# Substitutions in an antibody Fv modelled against a bacterial VRR-NUC domain-containing protein

Target, a bacterial VRR-NUC domain-containing protein (residues written without a prefix): MSEKEWMAQVLQLADLLGWLCYHTHDSRRSREGFPDLVLAKAGRRTIFAELKTETGATTPAQDRWIATLRAAGDRVFVWRPADLLEVAQTLRE

Starting Fv (heavy chain H: and light chain L:, each numbered sequentially): VH: EVQLVQSGAEVKKPGASVKVSCKASGYTFDDHLLYWVRQAPGQGLEWIGEIFPGFGLTNFNEKFKSRATLTVDTSTSTAYLELSSLRSEDTAVYYCARSYGEHYWGQGTLVTVSS VL: DIQMTQSPSSLSASVGDRVTITCKASQNILKLLAWFQQKPGKAPKGLIYSADILASGVPSRFSGSGSGTDFTLTISSLQPEDFATYYCQQNLFTPWTFGQGTKVEIK

Structure prediction before any mutation:
């Protein structure tokens, strides 16, 4: 599954479950390594998600952003296609 | 208050293309996924694909991927489905829908493919 | 693709009857299931989403239940306007797939 196809599946699921979705894919206008998605829903804690193929690695810039956001108390995930059920459970909670 | 209003019925010959429009109102068009479904006469429902207008991101049922194109015009809040290389089995009512929580559907567009 | 199997394919019922329609998924879909009502010549109308959440403006006689692979739509007291075809849809896995439909007819 390509990263584009995986992104479409995650966005579809988030939209279906009532989350407002922000996608950061214009890298010319975004800080290097910032998570691919920001998901928001009233009454729920905001989610930051980095999307990868099954074998794709996070970069050092991505790792820094993930660690910093987690240290600030935010929910940050690295989601791969094998995580689909866990993604759905998280978005339903 | 959410409304999806589709273009009128079409009659096409095999091998032609059809382009169905879906004009959205009552919500922020760019923020939410819009998907397409068809229903052949007397048959069930079949998911064709989806588009996120704000991202331009699409996903398709593999069955239609080679023949279907999904586009949007964000200035008019209108989505389009184009289906090419039409065959008689493409005769169906085509629906657009939005599924942000609740599902809202357009009124449907009958496309008839006959020689 | 995920196969969705509805039971029964059709039923006859009287006004006031309790009606139960079931939907079985070929694999675990959590609670990512919607129910739709369709009357002849009309677009489907959303009744229930996330297996058990009633859509706005839908009468409370409609309810949904289930998770995993087995799901149920219940109409507690059938009304004249409820004679229609009902479809389930799984929306966890692409392509989204629908059950074959259950036609509810007047007895």
């Amino acid at each position: 599954m390509s990263e584009k196809e995986w992104m479409a599946q995650v966005l579809q699921l988030a939209d279906l479950l009532g989350w407002l979705c922000y996608h950061t894919h214009d890298s010319r206008r975004s800080r290097e390594g910032f998570p691919d998605l920001v998901l928001a829903k009233a009454g729920r804690r905001t989610i930051f998600a980095e999307l990868k193929t099954e074998t794709g690695a996070t970069t050092p810039a991505q790792d820094r952003w993930i660690a910093t956001l987690r240290a600030a108390g935010d929910r940050v995930f690295v989601w791969r296609p094998a995580d689909l059920l866990e993604v759905a459970q998280t978005l339903r909670e | 208050e959410v409304q999806l209003v589709q273009s009128g019925a079409e009659v096409k010959k095999p091998g032609a293309s059809v382009k169905v429009s879906c004009k959205a109102s009552g919500y922020t068009f760019d923020d939410h996924l819009l998907y397409w479904v068809r229903q052949a006469p007397g048959q069930g429902l079949e998911w064709i694909g989806e588009i996120f207008p704000g991202f331009g991101l699409t996903n398709f049922n593999e069955k239609f991927k080679s023949r279907a194109t999904l586009t949007v015009d964000t200035s008019t809040s209108t989505a389009y489905l184009e289906l090419s290389s039409l065959r008689s089995e493409d005769t169906a009512v085509y629906y657009c829908a939005r599924s942000y929580g609740e599902h809202y559907w357009g009124q449907g567009t009958l496309v008839t493919v006959s020689s | 693709d995920i196969q969705m199997t509805q039971s029964p394919s059709s039923l006859s019922a009287s006004v006031g009857d309790r009606v139960t329609i079931t939907c079985k998924a070929s694999q675990n879909i959590l609670k990512l299931l919607a129910w739709f009502q369709q009357k002849p010549g009309k677009a489907p109308k959303g009744l229930i989403y996330s297996a058990d959440i009633l859509a706005s403006g839908v009468p409370s006689r409609f309810s949904g239940s289930g998770s995993g692979t087995d799901f149920t739509l219940t109409i507690s007291s059938l009304q004249p306007e409820d004679f229609a075809t009902y479809y389930c849809q799984q929306n966890l896995f692409t392509p989204w797939t629908f059950g074959q439909g259950t036609k509810v007819e007047i007895k």

All structures are predictions, and every effect comes from comparing their computed interface scores rather than from measurement.

## 1. H:L33I/H:F52Y

The mutant H:L33I/H:F52Y is superior to the starting design by the score. In CDR-H1, H:I33 does what the leucine did, packing against Q12 and D15 on the target's N-terminal helix and hydrogen bonding to D15 through its backbone. In CDR-H2, H:Y52 keeps the phenylalanine's contacts with L11 and D15 and also reaches C21 on the neighbouring strand. Elsewhere, L:L32 loses contact with L17.

The slightly longer aromatic side chain may span the helix and strand more fully, although its effect cannot be separated from that of the isoleucine. This mutant becomes the template, the best design so far and the basis for further substitutions.

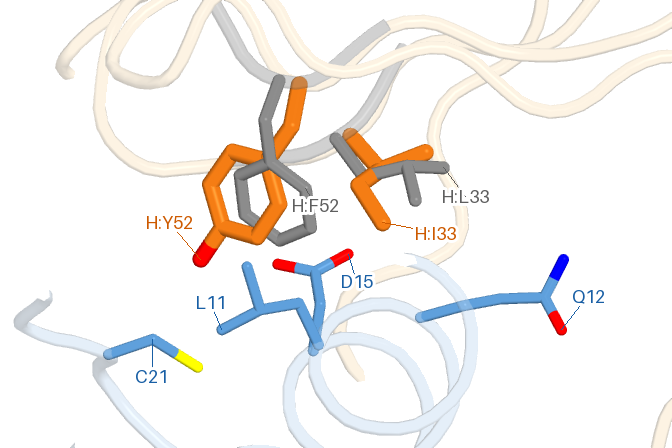
H:L33I and H:F52Y are shown with target residues L11, Q12, D15 and C21, with old side chains in gray, new ones in orange and target residues in blue. Here and below, any dashes link polar atoms that lie close in one sampled model; the text counts only contacts that most of the models share.

## 2. H:Y52T/H:F55S

H:Y52T/H:F55S is expected to reduce affinity greatly. In the template, these CDR-H2 rings both lie against L11 and C21, with H:Y52 also touching D15 and H:F55 extending to Y22 and H23. With threonine and serine in their place, the complex cannot be modelled reliably, so no new contacts can be assigned. Small polar side chains probably leave this largely hydrophobic surface uncovered, but which loss matters more is unresolved. The template is unchanged.

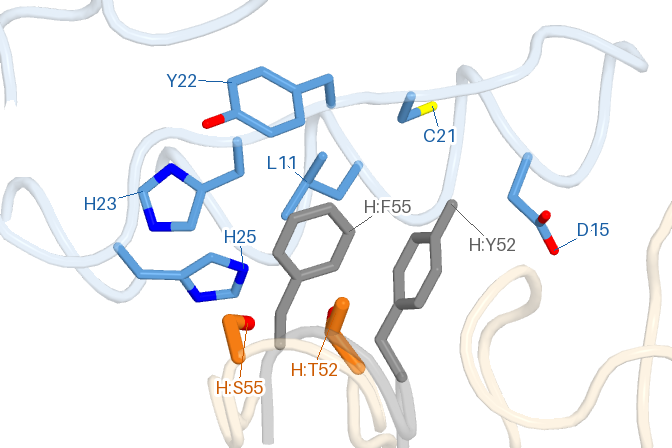
H:Y52T and H:F55S are shown with target residues L11, D15, C21, Y22, H23 and H25.

## 3. H:Y100R

H:Y100R, in CDR-H3, is far inferior by the score. The tyrosine rests on D15 and G18, where the helix gives way to a loop, and hydrogen bonds to the G18 backbone. Arginine preserves both interactions with G18 and forms a salt bridge with D15, while H:L57 loses contact with M7. These changes do not account for so large a decline, and they show that a new salt bridge is no guarantee of improvement. H:Y100 is retained.

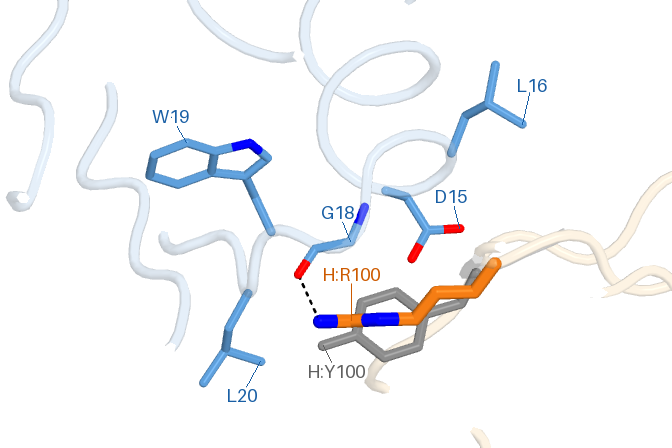
H:Y100R is shown with target residues D15, L16, G18, W19 and L20.

## 4. H:G101V

The single substitution H:G101V is expected to enhance affinity. Glycine and valine at this CDR-H3 position make the same backbone-to-backbone hydrogen bond with L16, and neighbouring H:Y100 loses its hydrogen bond to G18. The contacts therefore offer no direct explanation. One possibility is that a residue with a side chain, being less flexible than glycine, steadies the loop against the end of the helix. H:V101 enters the template.

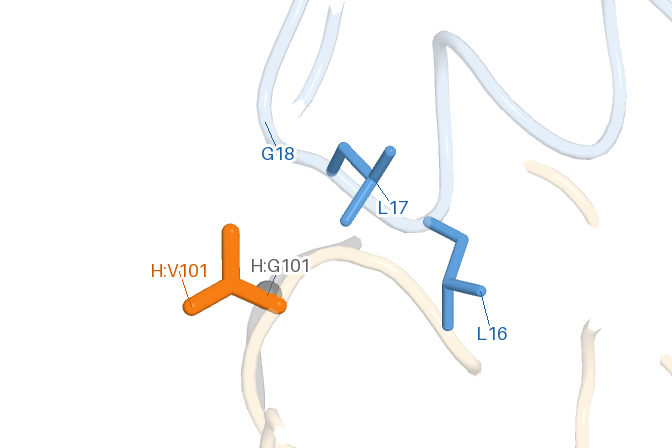
H:G101V is shown with target residues L16, L17 and G18.

## 5. H:D31G/H:F55Y

By the score, H:D31G/H:F55Y is inferior to the template. H:D31 in CDR-H1 lies against L20, whereas glycine gives up that contact and only grazes D15. H:Y55 gains a hydrogen bond to the H23 backbone and still packs on H23, but it no longer covers L11, C21 or Y22. H:Y52 also loses D15, and L:T94 gains a hydrogen bond to Q9.

Both substitutions reduce packing on the target strand. That may underlie the decline, though the pair does not reveal which is responsible. Neither is kept.

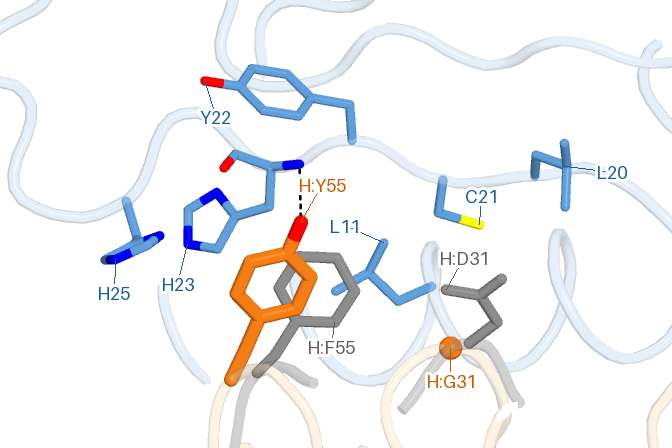
H:D31G and H:F55Y are shown with target residues L11, L20, C21, Y22, H23 and H25.

## 6. H:E50S/L:K31F

Combining H:E50S with L:K31F gives a design that is superior by the score. In CDR-H2, serine maintains the glutamate's hydrogen bond to Q12 without packing against it. H:N59 now contacts A8 and Q9 and hydrogen bonds to the A8 backbone, while L:W96 loses a hydrogen bond to Q12. In CDR-L1, L:K31 had placed a positive charge beside R92 on the target's C-terminal helix. Phenylalanine removes that charge and packs against L17, A88 and R92.

Relief of charge repulsion is a plausible contribution, as is extra room for H:N59 beside the smaller serine. The individual effects are unknown, and both substitutions are carried forward.

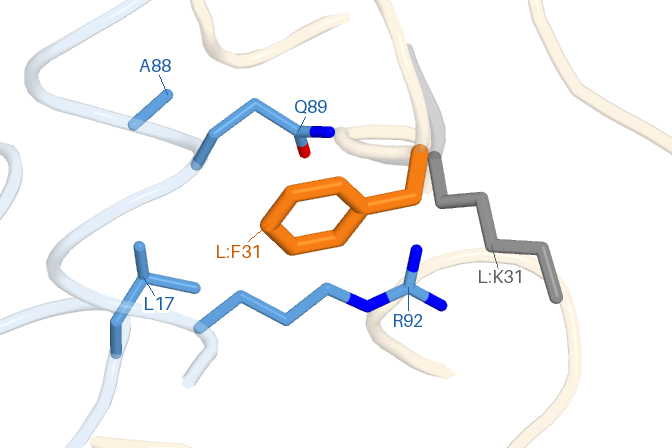
L:K31F is shown with target residues L17, A88, Q89 and R92.

## 7. H:H32N/H:Y100R

H:H32N/H:Y100R is comparable to the template by the score. Asparagine loses the hydrogen bond from H:H32 in CDR-H1 to D15 and is left at the margin of that residue. H:R100 packs on D15 and G18 as tyrosine does, adding a salt bridge with D15 and hydrogen bonds to the backbones of G18 and W19.

The large penalty of mutant 3 does not recur. Because both the template and H:32 differ here, the effect of arginine appears to depend on its surroundings. The pair is not adopted.

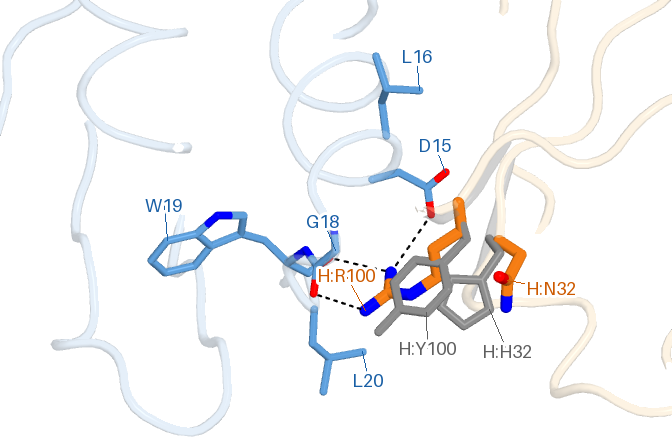
H:H32N and H:Y100R are shown with target residues D15, L16, G18, W19 and L20.

## 8. L:F31Y/L:L92R

A large reduction in affinity is expected for L:F31Y/L:L92R. In the template, L:F31 covers L17, A88 and R92, and L:L92 in CDR-L3 sits against a hydrophobic patch formed by L13, L84 and L85. The mutant is modelled in a different pose. L:Y31 lies against K4 and M7 and hydrogen bonds to the K4 backbone, while L:R92 touches L11 and hydrogen bonds to the C21 backbone.

A charged side chain is poorly suited to a patch of leucines, which could explain why the original pose is abandoned. The template stays as it is.

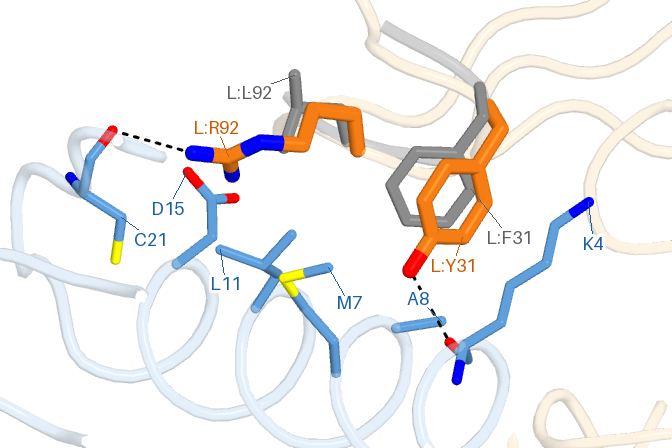
L:F31Y and L:L92R are shown with target residues K4, M7, A8, L11, D15 and C21, with the old binder laid onto the new pose.

## 9. L:F31Y

On its own, L:F31Y is expected to leave affinity essentially unchanged. Tyrosine reproduces the packing on L17, A88 and R92 and adds a hydrogen bond to the A88 backbone, with no evident benefit. Since the hydroxyl is tolerated, the decline in mutant 8 most likely stems from L:L92R, alone or in combination with the tyrosine. L:F31 remains in the template.

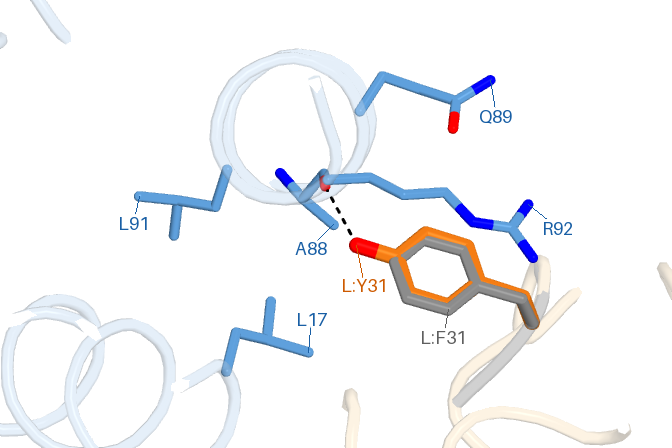
L:F31Y is shown with target residues L17, A88, Q89, L91 and R92.

## 10. H:I33V/L:N91L

The score does not clearly distinguish H:I33V/L:N91L from the template. H:V33 retains the packing on Q12 and D15 and the backbone hydrogen bond to D15, as does every aliphatic residue examined here. In CDR-L3, L:L91 contacts L16 just as asparagine does. Nearby, L:F31 loses A88, L:L92 loses L13 and L:W96 loses L16. Any benefit of a more hydrophobic partner for L16 may be offset by this looser packing. Neither substitution is retained.

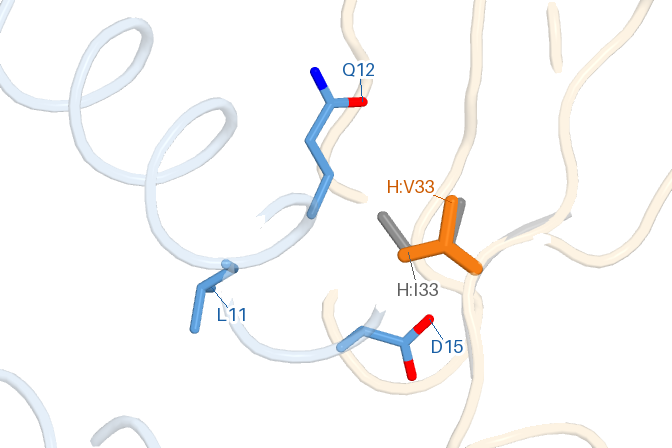
H:I33V is shown with target residues L11, Q12 and D15.

## 11. H:L57M/H:V101Q

No appreciable change in affinity is expected from H:L57M/H:V101Q. Methionine extends the CDR-H2 contact with K4 and M7 to include A8. H:Q101 keeps the backbone hydrogen bond with L16, packs on G18 and hydrogen bonds to E93, and H:Y100 regains its bond to the G18 backbone.

The added polar contacts may only repay the cost of shedding water and ordering a flexible side chain. Tolerance of glutamine is also consistent with H:101 acting mainly through its backbone. The template is not altered.

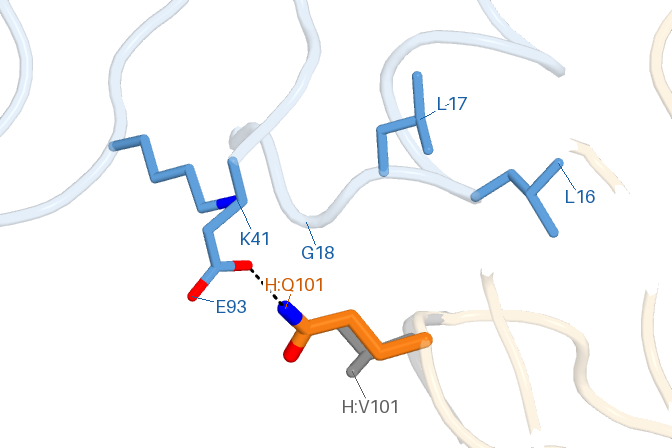
H:V101Q is shown with target residues L16, L17, G18, K41 and E93.

## 12. H:D31E/L:F31N

H:D31E/L:F31N is on a par with the template by the score. Glutamate preserves the aspartate's contact with L20. L:N31 packs against R92 and hydrogen bonds to it, but lacks the ring's contacts with L17 and A88. L:L30 picks up A88, while L:L92 and L:F93 both lose L85.

Unless the glutamate masks a loss, a ring is not essential at L:31. Phenylalanine, tyrosine and asparagine are all uncharged, which suggests that avoiding a positive charge beside R92 matters more. The template is kept.

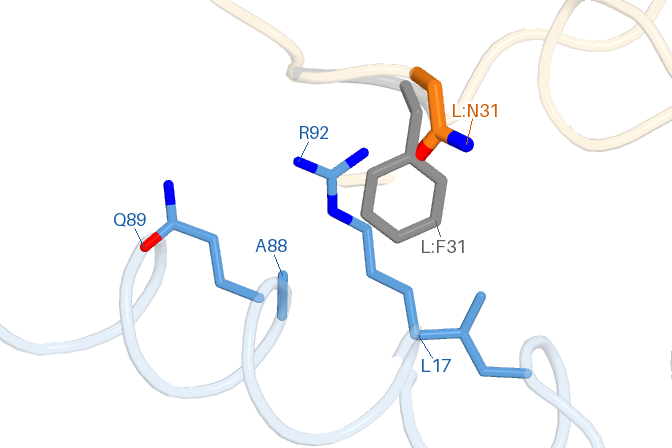
L:F31N is shown with target residues L17, A88, Q89 and R92.

## 13. H:Y100N

H:Y100N is neutral by the score. Asparagine gives up the contact with G18 but stays against D15, hydrogen bonding to both its side chain and its backbone. These bonds may compensate for the smaller packing surface. The ring is thus dispensable in this template, so its loss alone is an unlikely explanation for mutant 3. H:Y100 stays in place.

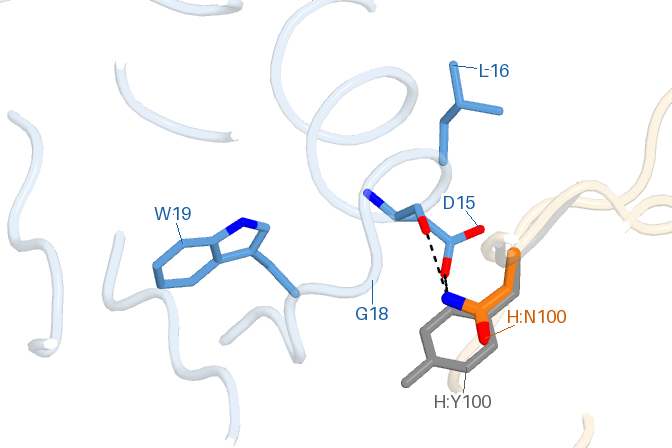
H:Y100N is shown with target residues D15, L16, G18 and W19.

## 14. H:L57M/L:F93Y

For H:L57M/L:F93Y, expected affinity is about that of the template. H:M57 again adds A8 to the contacts with K4 and M7. In CDR-L3, L:Y93 keeps L84 but loses the phenylalanine's contact with L85, and L:L92 loses L85 as well. A small gain and a small loss may cancel, or both conservative changes may simply matter little. Neither is carried forward.

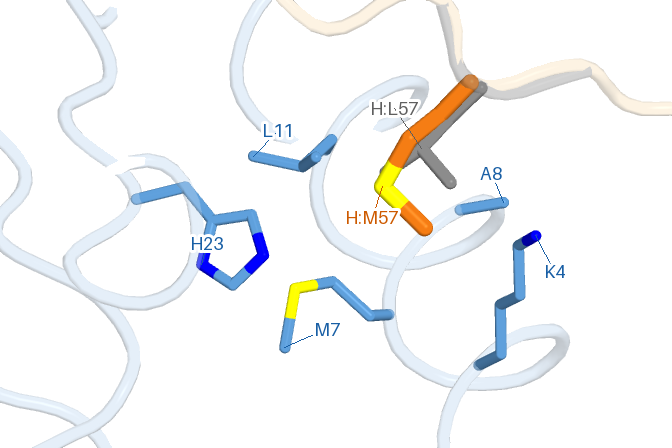
H:L57M is shown with target residues K4, M7, A8, L11 and H23.

## 15. H:G54A/H:F55Y

H:G54A/H:F55Y is neither superior nor inferior by the score. Glycine and alanine at H:54 in CDR-H2 both lack a persistent target contact. H:Y55 trades packing on L11, C21 and Y22 for hydrogen bonds to the backbones of C21 and H23, while still resting on H23. H:Y52 loses D15 and H:L57 loses M7.

Tyrosine can therefore be accommodated at H:55. This casts some suspicion on H:D31G in mutant 5, although the different template and the additional bond to C21 prevent a firm assignment. The template is unchanged.

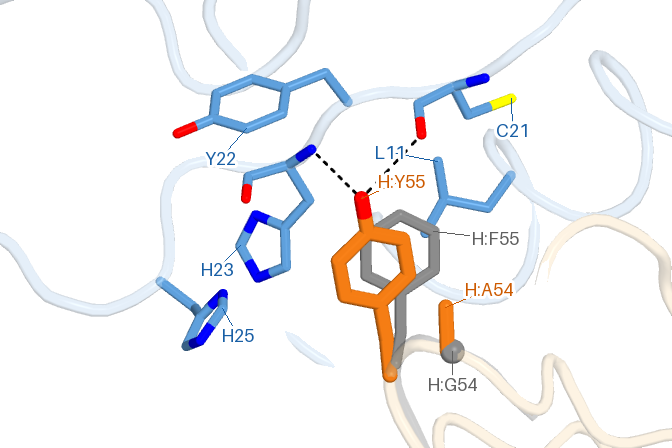
H:G54A and H:F55Y are shown with target residues L11, C21, Y22, H23 and H25.

## Best design and predicted preferences of the target

The best design is mutant 6, which carries H:L33I/H:E50S/H:F52Y/H:G101V/L:K31F. It is far superior to the starting Fv by the score, and its interface is predicted with confidence.

Final sequence: VH: EVQLVQSGAEVKKPGASVKVSCKASGYTFDDHILYWVRQAPGQGLEWIGSIYPGFGLTNFNEKFKSRATLTVDTSTSTAYLELSSLRSEDTAVYYCARSYVEHYWGQGTLVTVSS VL: DIQMTQSPSSLSASVGDRVTITCKASQNILFLLAWFQQKPGKAPKGLIYSADILASGVPSRFSGSGSGTDFTLTISSLQPEDFATYYCQQNLFTPWTFGQGTKVEIK

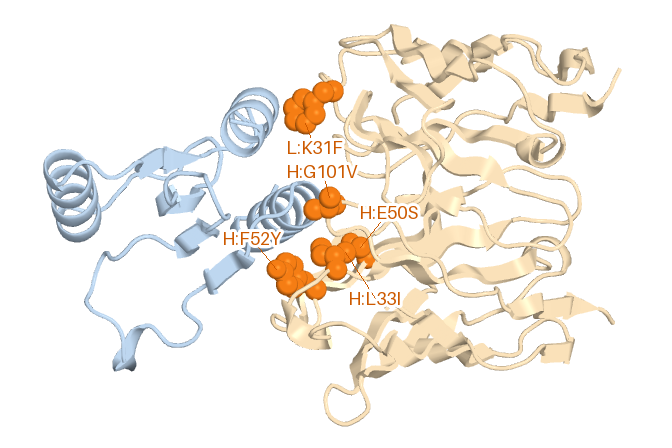
The whole final complex is shown with the target in pale blue, the binder in pale orange and the side chains that differ from the start as orange spheres.

The predictions favor hydrophobic coverage on both sides of the target's N-terminal helix. On one side, aromatic residues at H:52 and H:55 cover L11 and the strand from C21 to H23, flanked by a side chain at H:31 that reaches L20 and by leucine or methionine at H:57. On the other, L:L92 and an aromatic residue at L:93 meet the patch of L13, L84 and L85, with an uncharged residue at L:31 beside R92.

Along the helix itself, the favored design has an aliphatic residue at H:33, hydrogen bonds to Q12 from H:S50 and H:N59, and a hydrogen bond to D15 from H:H32. Tyrosine or asparagine serves at H:100. At H:101, which bonds to L16 through its backbone, valine is preferred to glycine, and glutamine appears to be tolerated.

The predictions argue most strongly against replacing both CDR-H2 rings with small polar residues and against placing arginine on the leucine patch. Lysine beside R92 and glycine at H:31 are more tentative liabilities, and arginine at H:100 is a risk that depends on context. Added hydrogen bonds and salt bridges do not by themselves signal higher predicted affinity at this site.